Side-chain replacements in a nanobody directed at an Mth938-like domain-containing protein

The target, a bacterial Mth938-like domain-containing protein, had the sequence: MQIAQDTDDSFYKIKCYEKSHIQINEMNYDTSLILSPEKLIAPWEVDLQKLSVHDFELIQALNPKIFLLGTGEKALLPPADIINFFLKLKIGIEFMTTAAACRTFNVLASEKRKVVAGLII

The starting binder, a nanobody, had the sequence: QVQLVESGGGLVQPGRSLRLSCAASGYDFPFAKMAWYRQAPGKQRELVASIIIGVGPDYADSVKGRFTISRDNGKNTVYLQMNSLKPEDTAVYYCNVRFPGYWGQGTQVTVSS

A model of the two together, with the target as the first chain:
């Protein structure tokens, strides 16, 4: 049987982002979510106005090298205790608009890198 | 510990070109965002250009069309190609990753006749 030599596409890809929803593979999501190449957690119950370390504790189990925080329509600096939480775990944290985070995630994931995104909408 | 080393500065005449480089070490994963800032004597540090993986470059209005930021894929090395240099471009140029944190020591660019 000579079917095309497909690579395994089990990794999640963000196909598009609009203000109130994100398309990942064939599915649309209208909540904030956490995404790695291998795992999707939706909904992510997070409030951009009241971020706490508790909202991020689940990222430790995903064991990324970098965590991308999409902070909605504007790139907003997260509170210092959240930055320190990631520094203590030796996980890089970078923040940007949610749209930028989607695009950065796709590139890093396509390169098989250990990236996790927390996408706030 | 992340360290950033800028190079490629110097003294040049107006209208000439320089290419700045910045190599980041101490982090074995690509920074998503890398940027160039500059600070002229007596002025605040200002953004010149930034580049985000998957998004591409962004420029200050004062340098659009003259400067080009780029990076090597898979490396933490960022470049700034500066063409058509003017005396107003005279500054110390700093490379930066991750807000608020890591800055290089800077490289001097002086544009004068």
């Amino acid at each position: 049987m000579q079917i095309a030599q497909d690579t395994d596409d089990s990794f999640y890809k963000i196909k598009c982002y609009e203000k109130s929803h994100i398309q990942i593979n064939e599915m649309n999501y209208d909540t904030s979510l956490i995404l790695s190449p291998e795992k999707l957690i939706a909904p992510w119950e997070v409030d951009l106005q009241k971020l706490s370390v508790h909202d991020f504790e689940l990222i430790q189990a995903l064991n990324p090298k970098i965590f991308l925080l999409g902070t909605g329509e504007k790139a907003l600096l997260p509170p210092a205790d959240i930055i320190n939480f990631f520094l203590k775990l030796k996980i890089g944290i970078e923040f940007m608009t949610t749209a930028a985070a989607c695009r950065t995630f796709n590139v890093l994931a396509s390169e098989k890198r250990k990236v996790v995104a927390g996408l706030i909408i | 510990q992340v360290q950033l080393v800028e190079s490629g500065g110097g003294l040049v005449q107006p209208g000439r070109s320089l290419r700045l480089s910045c190599a980041a070490s101490g982090y074995d994963f690509p920074f998503a965002k890398m940027a160039w800032y500059r600070q002229a004597p007596g002025k605040q540090r200002e953004l010149v250009a930034s580049i985000i993986i998957g998004v591409g470059p962004d420029y200050a209005d004062s340098v659009k069309g003259r400067f080009t930021i780029s990076r090597d894929n898979g490396k933490n090395t960022v470049y700034l190609q500066m063409n058509s240099l003017k005396p107003e471009d005279t500054a110390v140029y700093y490379c930066n990753v991750r807000f608020p944190g890591y800055w290089g020591q800077g490289t001097q660019v002086t544009v004068s006749s």

Residues are numbered sequentially along each chain, not by an antibody scheme. The site centred on a target strand carrying E94 and F95. The binder's CDR1 formed backbone hydrogen bonds to E94 and reached target K65, I66 and R113, while CDR3 lay against E94, F95 and target loop residue L77. CDR2 rested on a target helix bearing A100, R103, T104, V107 and L108. All structures and changes in binding were predictions, not measurements. Each round modified the best design so far, termed the parent.

Round 1 combined K33R in CDR1 with F99D in CDR3. K33 had formed a backbone hydrogen bond to target E94, and F99 had rested against target L77 and F95. With this pair, the binder ended up with far worse predicted binding. It could not be placed reliably on the target, and the round alone did not show which replacement was responsible.

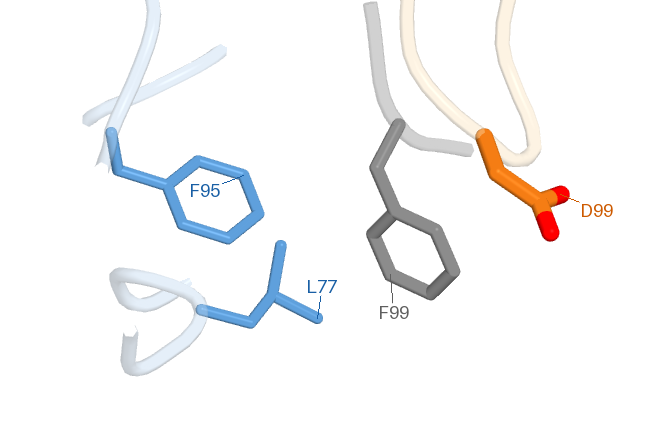
F99D near target L77 and F95, overlaid on the parent's pose, with the old side chain gray, the new one orange and target residues blue. Throughout, dashed lines are the polar contacts of just the one model drawn; some don't hold up in repeat predictions, and the text doesn't count them.

Round 2 made the replacement V55N in CDR2, where valine had touched A100 and R103 of the target helix. When asparagine was introduced, the computed verdict was severe impairment, and no dependable pose emerged. A polar amide was probably a poor partner for an alanine methyl group and the hydrocarbon stem of an arginine.

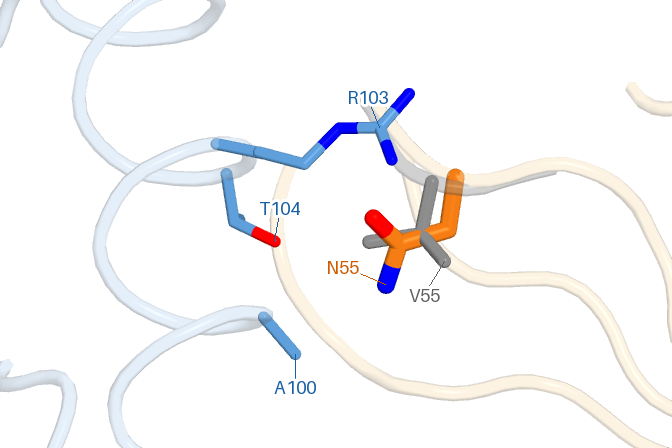
V55N, overlaid on the parent's pose, beside target A100, R103 and T104.

Round 3 tested F99D alone, replacing the ring that had met target L77 and F95. The predicted effect on binding, judged against the parent, was a large reduction, with the binder's position unresolved. F99D thus sufficed for a loss without K33R, plausibly because a carboxylate gives up water for little return beside nonpolar residues.

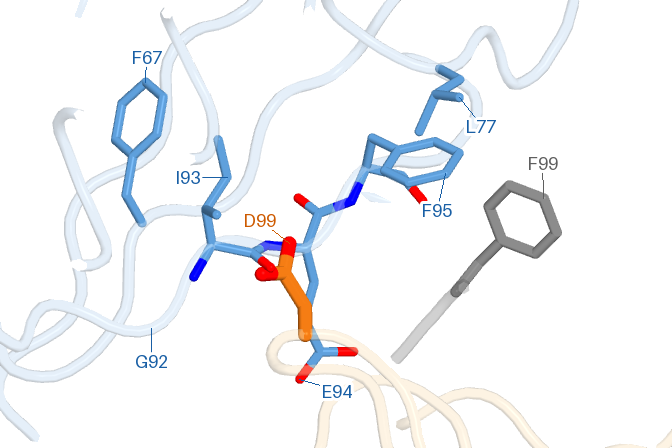
F99D, overlaid on the parent's pose, with target L77 and the strand from G92 to F95.

Round 4 introduced V55Y at the valine adjoining target A100 and R103. This binder was expected to bind far worse than the parent. Its contacts could not be established, but a tyrosine ring may have been too large to lie so close to the helix.

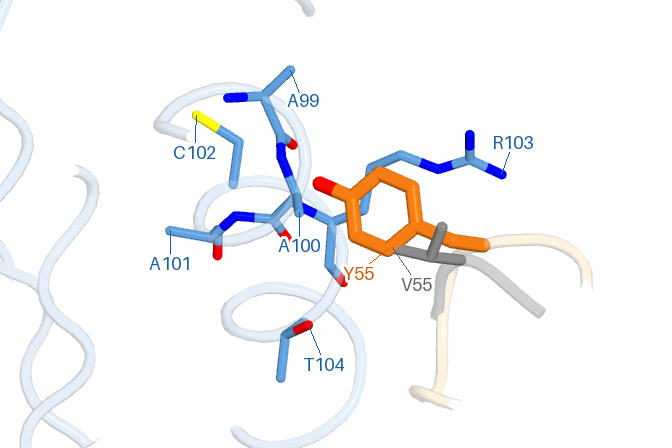
V55Y, overlaid on the parent's pose, alongside target residues A99 to T104.

Round 5 made the replacement I52L in CDR2, where isoleucine had only grazed target T104. With leucine in place, the modelled verdict was a large impairment, and the binding geometry was uncertain. So slight a contact did not explain the loss, although the branching of isoleucine near the backbone may have helped to shape the loop.

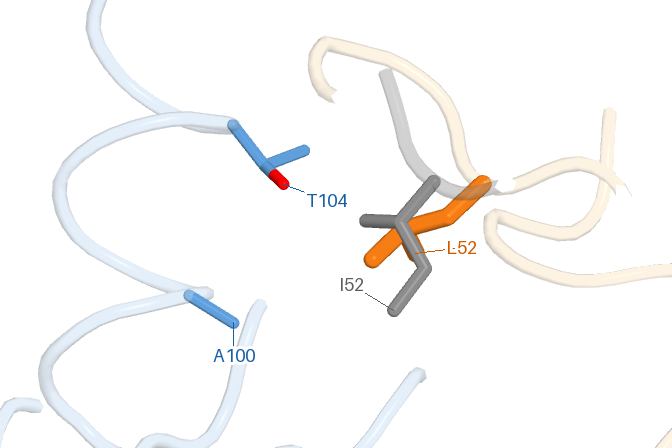
I52L with target A100 and T104.

Round 6 applied F99I to the CDR3 residue lying against target L77 and F95. Its computed effect was a steep reduction in binding, and no trustworthy complex was obtained. Since isoleucine is nonpolar, hydrophobicity alone appeared insufficient at this position.

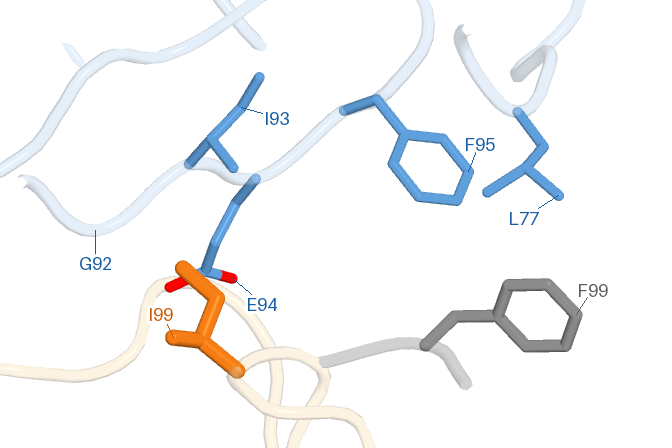
F99I, overlaid on the parent's pose, near target L77, I93, E94 and F95.

Round 7 introduced K33G at the lysine whose backbone had bonded to target E94. The nanobody ended up binding far worse in the prediction, without a well-defined pose. Glycine can form the same backbone bond, so the contact offered no direct explanation. Its flexibility may have loosened the segment that presented this bond to the target.

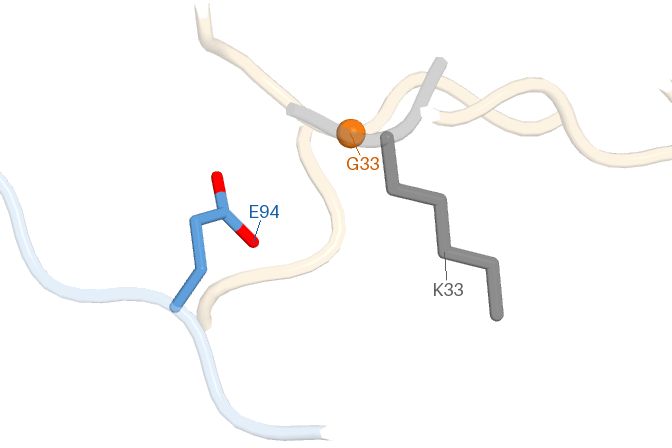
K33G beside target E94.

Round 8 made the replacement P30Q in CDR1, where proline had leaned on target R113. Once glutamine was introduced, binding was predicted to be greatly impaired, and the binder could not be positioned with confidence. The proline ring had probably supplied both a compact contact surface and a restraint on the loop.

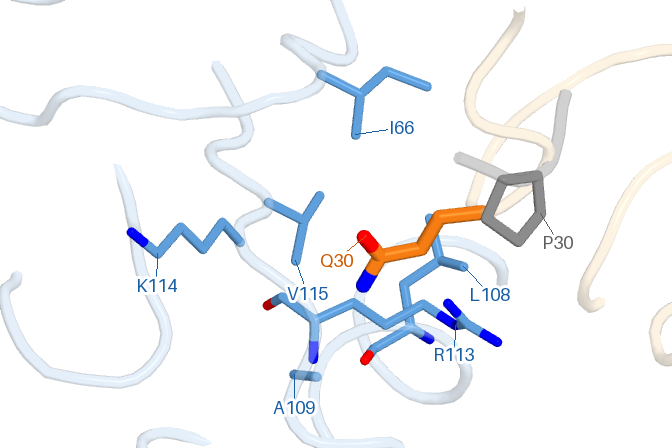
P30Q, overlaid on the parent's pose, among target I66, L108, R113 and V115.

Round 9 tested F29L in CDR1, at a ring that had contacted target K65, I66, R113 and K114. Relative to the parent, the modelled effect was a large reduction in binding, leaving no reliable contacts to inspect. Leucine may have covered less of this largely basic patch while offering no compensating charge.

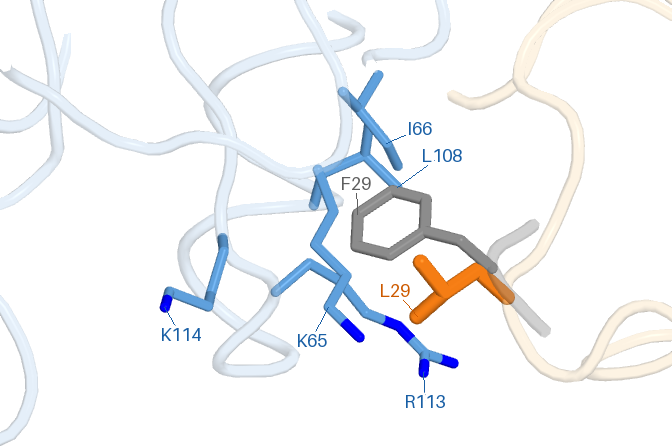
F29L with target K65, I66, L108, R113 and K114.

Round 10 introduced R98K in CDR3, where arginine had lain against target E94. The resulting binder was computed to bind far worse, and its placement was doubtful. Because the positive charge was retained, the reach or flat guanidinium group of arginine seemed to matter.

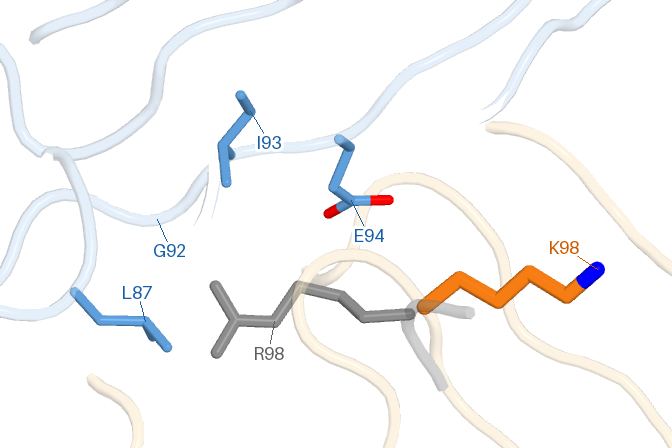
R98K, overlaid on the parent's pose, near target L87, G92, I93 and E94.

Round 11 paired F31Y in CDR1 with V55N. F31 had made only marginal contact with target E94, while V55 had met target A100 and R103. When both were introduced, the predicted verdict was severe impairment, with no credible pose. V55N had already caused a large loss alone, so nothing could be concluded about F31Y.

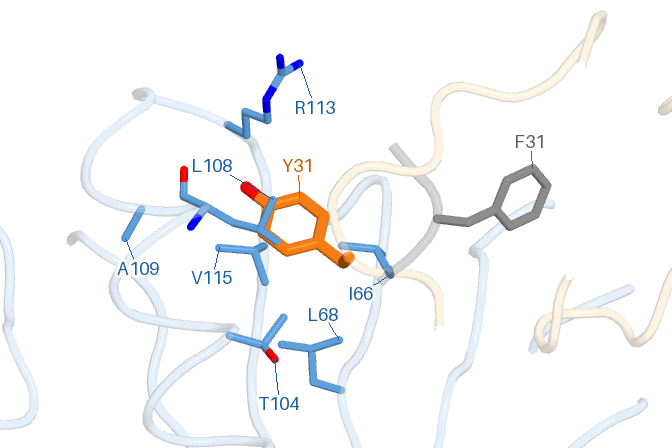
F31Y, overlaid on the parent's pose, among target I66, L68, T104 and L108.

Round 12 applied V55I, adding one carbon to the side chain facing target A100 and R103. The expected effect on binding was a reduction, though a smaller one than with asparagine or tyrosine. The pose was again uncertain, but the series suggested a nonpolar contact with little spare room.

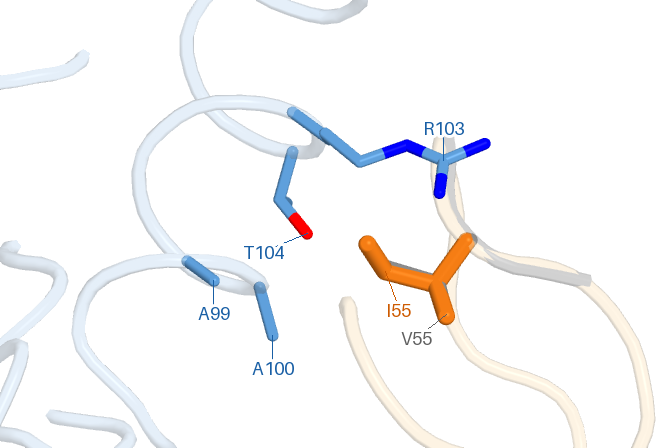
V55I, overlaid on the parent's pose, beside target A99, A100, R103 and T104.

Round 13 made the replacement F99V at the ring that had spanned target L77 and F95. The binder ended up with better predicted binding and became the new parent. V99 touched target F95 but no longer L77. A compact nonpolar side chain may have let CDR3 settle against the strand in a way that charged aspartate and longer isoleucine did not. The contacts did not explain, however, why isoleucine had fared so much worse than both valine and the larger phenylalanine.

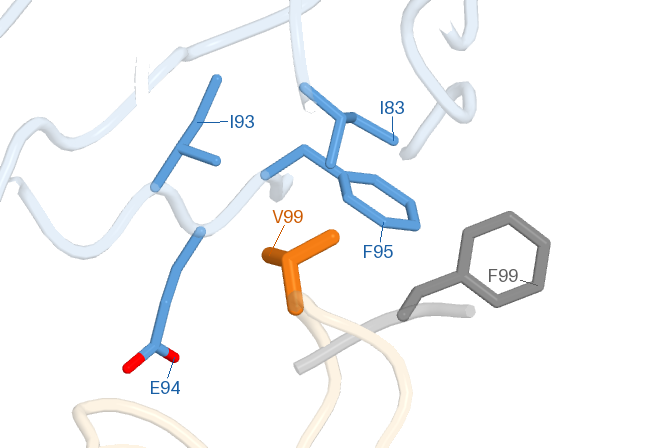
F99V, with the earlier binder overlaid on the new pose, near target I83, I93, E94 and F95.

Round 14 introduced V55N into the parent now carrying V99, in which V55 still touched target A100 and R103. With asparagine present, the computed verdict was a large impairment, and no settled pose was found. The apparent need for a nonpolar residue against the helix had persisted despite the change in CDR3.

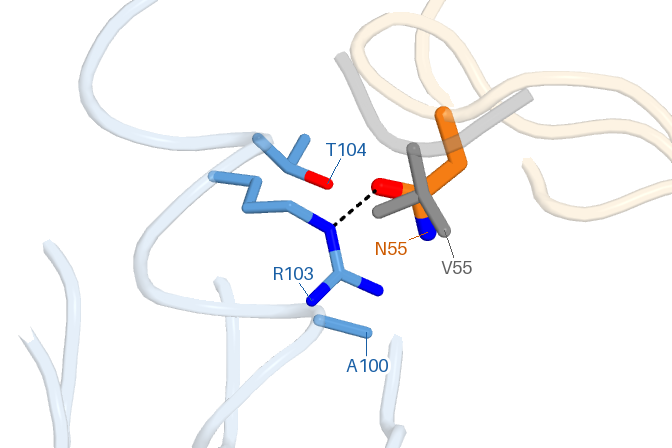
V55N with target A100, R103 and T104.

Round 15 tested I53Y in CDR2. Isoleucine had nestled against target T104, V107 and L108 and formed a backbone hydrogen bond to T104. The predicted effect, judged against the parent, was a sharp reduction in binding, with no dependable model of the complex. A long, rigid ring probably fitted this helix face poorly and may also have displaced the backbone bond.

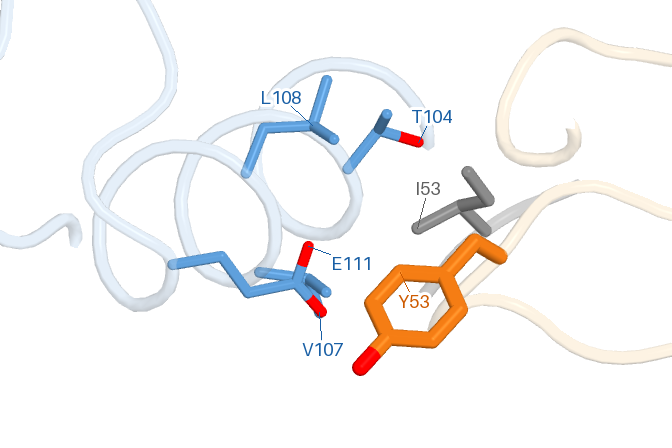
I53Y, overlaid on the parent's pose, near target T104, V107, L108 and E111.

Round 16 combined Y27Q and F29E in CDR1. In the parent, Y27 had hydrogen-bonded to the backbone of target K65, and F29 had touched target K65, I66 and R113. This binder was predicted to bind better, and both replacements were carried forward. Q27 made no persistent contact, whereas E29 stayed against K65 and I66 and formed a salt bridge with R113. Glutamate may have offset the loss of the ring by pairing with the basic patch, as leucine could not, but neither replacement was tested alone and the gain belonged to the pair.

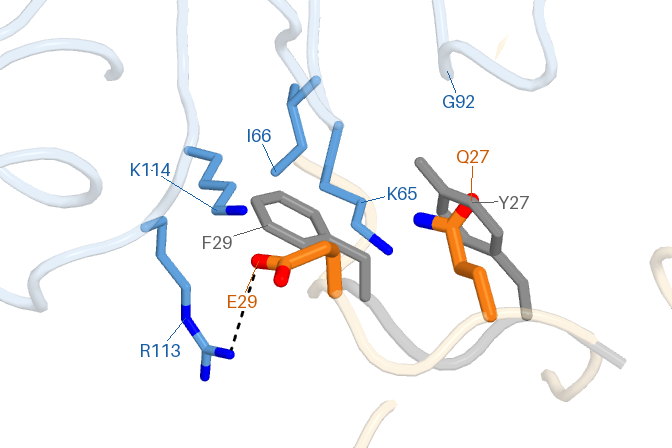
Y27Q and F29E with target K65, I66, G92, R113 and K114.

Round 17 introduced P30E next to binder E29, at the proline resting on target R113. When this glutamate was added, the modelled verdict was impairment, and the parent was retained. E30 contacted R113 and formed a salt bridge with it, and binder I52 gained a contact with target M96. However, E29 lost its own bridge to R113 and its contacts with target K65 and I66. The two glutamates may have competed for one arginine, and, as with P30Q, removing proline may have loosened the loop.

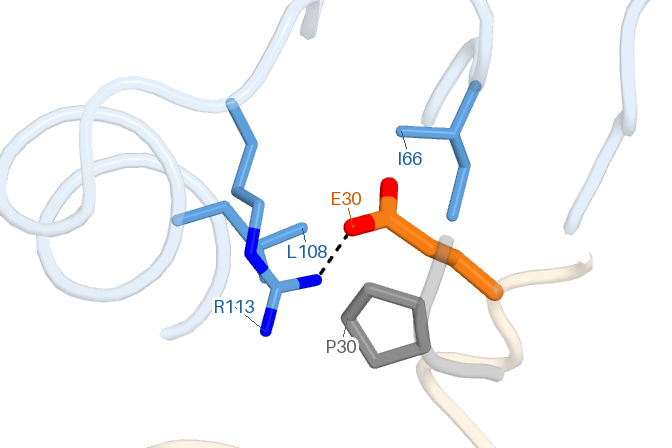
P30E with target I66, L108 and R113.

The best design overall was that of round 16, which carried Y27Q, F29E and F99V. It was predicted to bind far better than the starting nanobody, and its interface was modelled with confidence.

Its sequence was: QVQLVESGGGLVQPGRSLRLSCAASGQDEPFAKMAWYRQAPGKQRELVASIIIGVGPDYADSVKGRFTISRDNGKNTVYLQMNSLKPEDTAVYYCNVRVPGYWGQGTQVTVSS

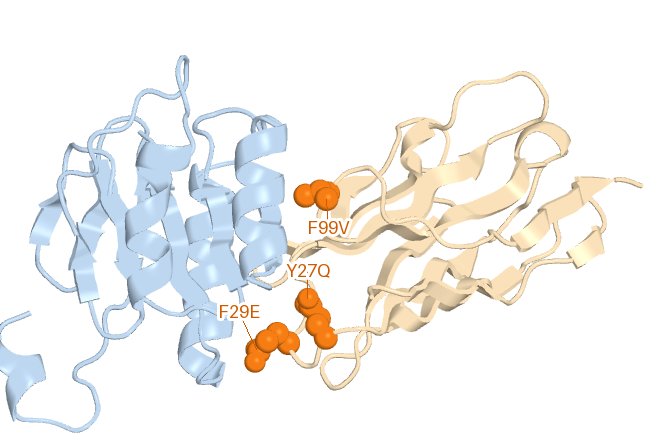
The final complex, with the target pale blue, the binder pale orange and the side chains introduced by Y27Q, F29E and F99V as orange spheres.

Taken together, the predictions favored a binder held by backbone hydrogen bonds, from A32 and K33 to target E94 and from I53 and G54 to target T104 and R103, with closely fitted side chains around them. Against the target helix they favored branched nonpolar residues, with I53 on target V107 and L108 and V55 on target A100 and R103. In CDR3 they favored arginine at 98 against target E94 and a small nonpolar valine at 99, which in the final complex touched target I83 and F95 while binder P100 covered target L77. At the basic patch they favored glutamate at 29, accompanied by Q27 and followed by proline at 30. They disfavored polar or larger residues at binder position 55, tyrosine at 53, aspartate or isoleucine at 99, glycine at 33 and loss of the proline at 30. Even the conservative replacements I52L, F29L and R98K carried large predicted costs, suggesting that this site was sensitive to side-chain shape as well as chemical class.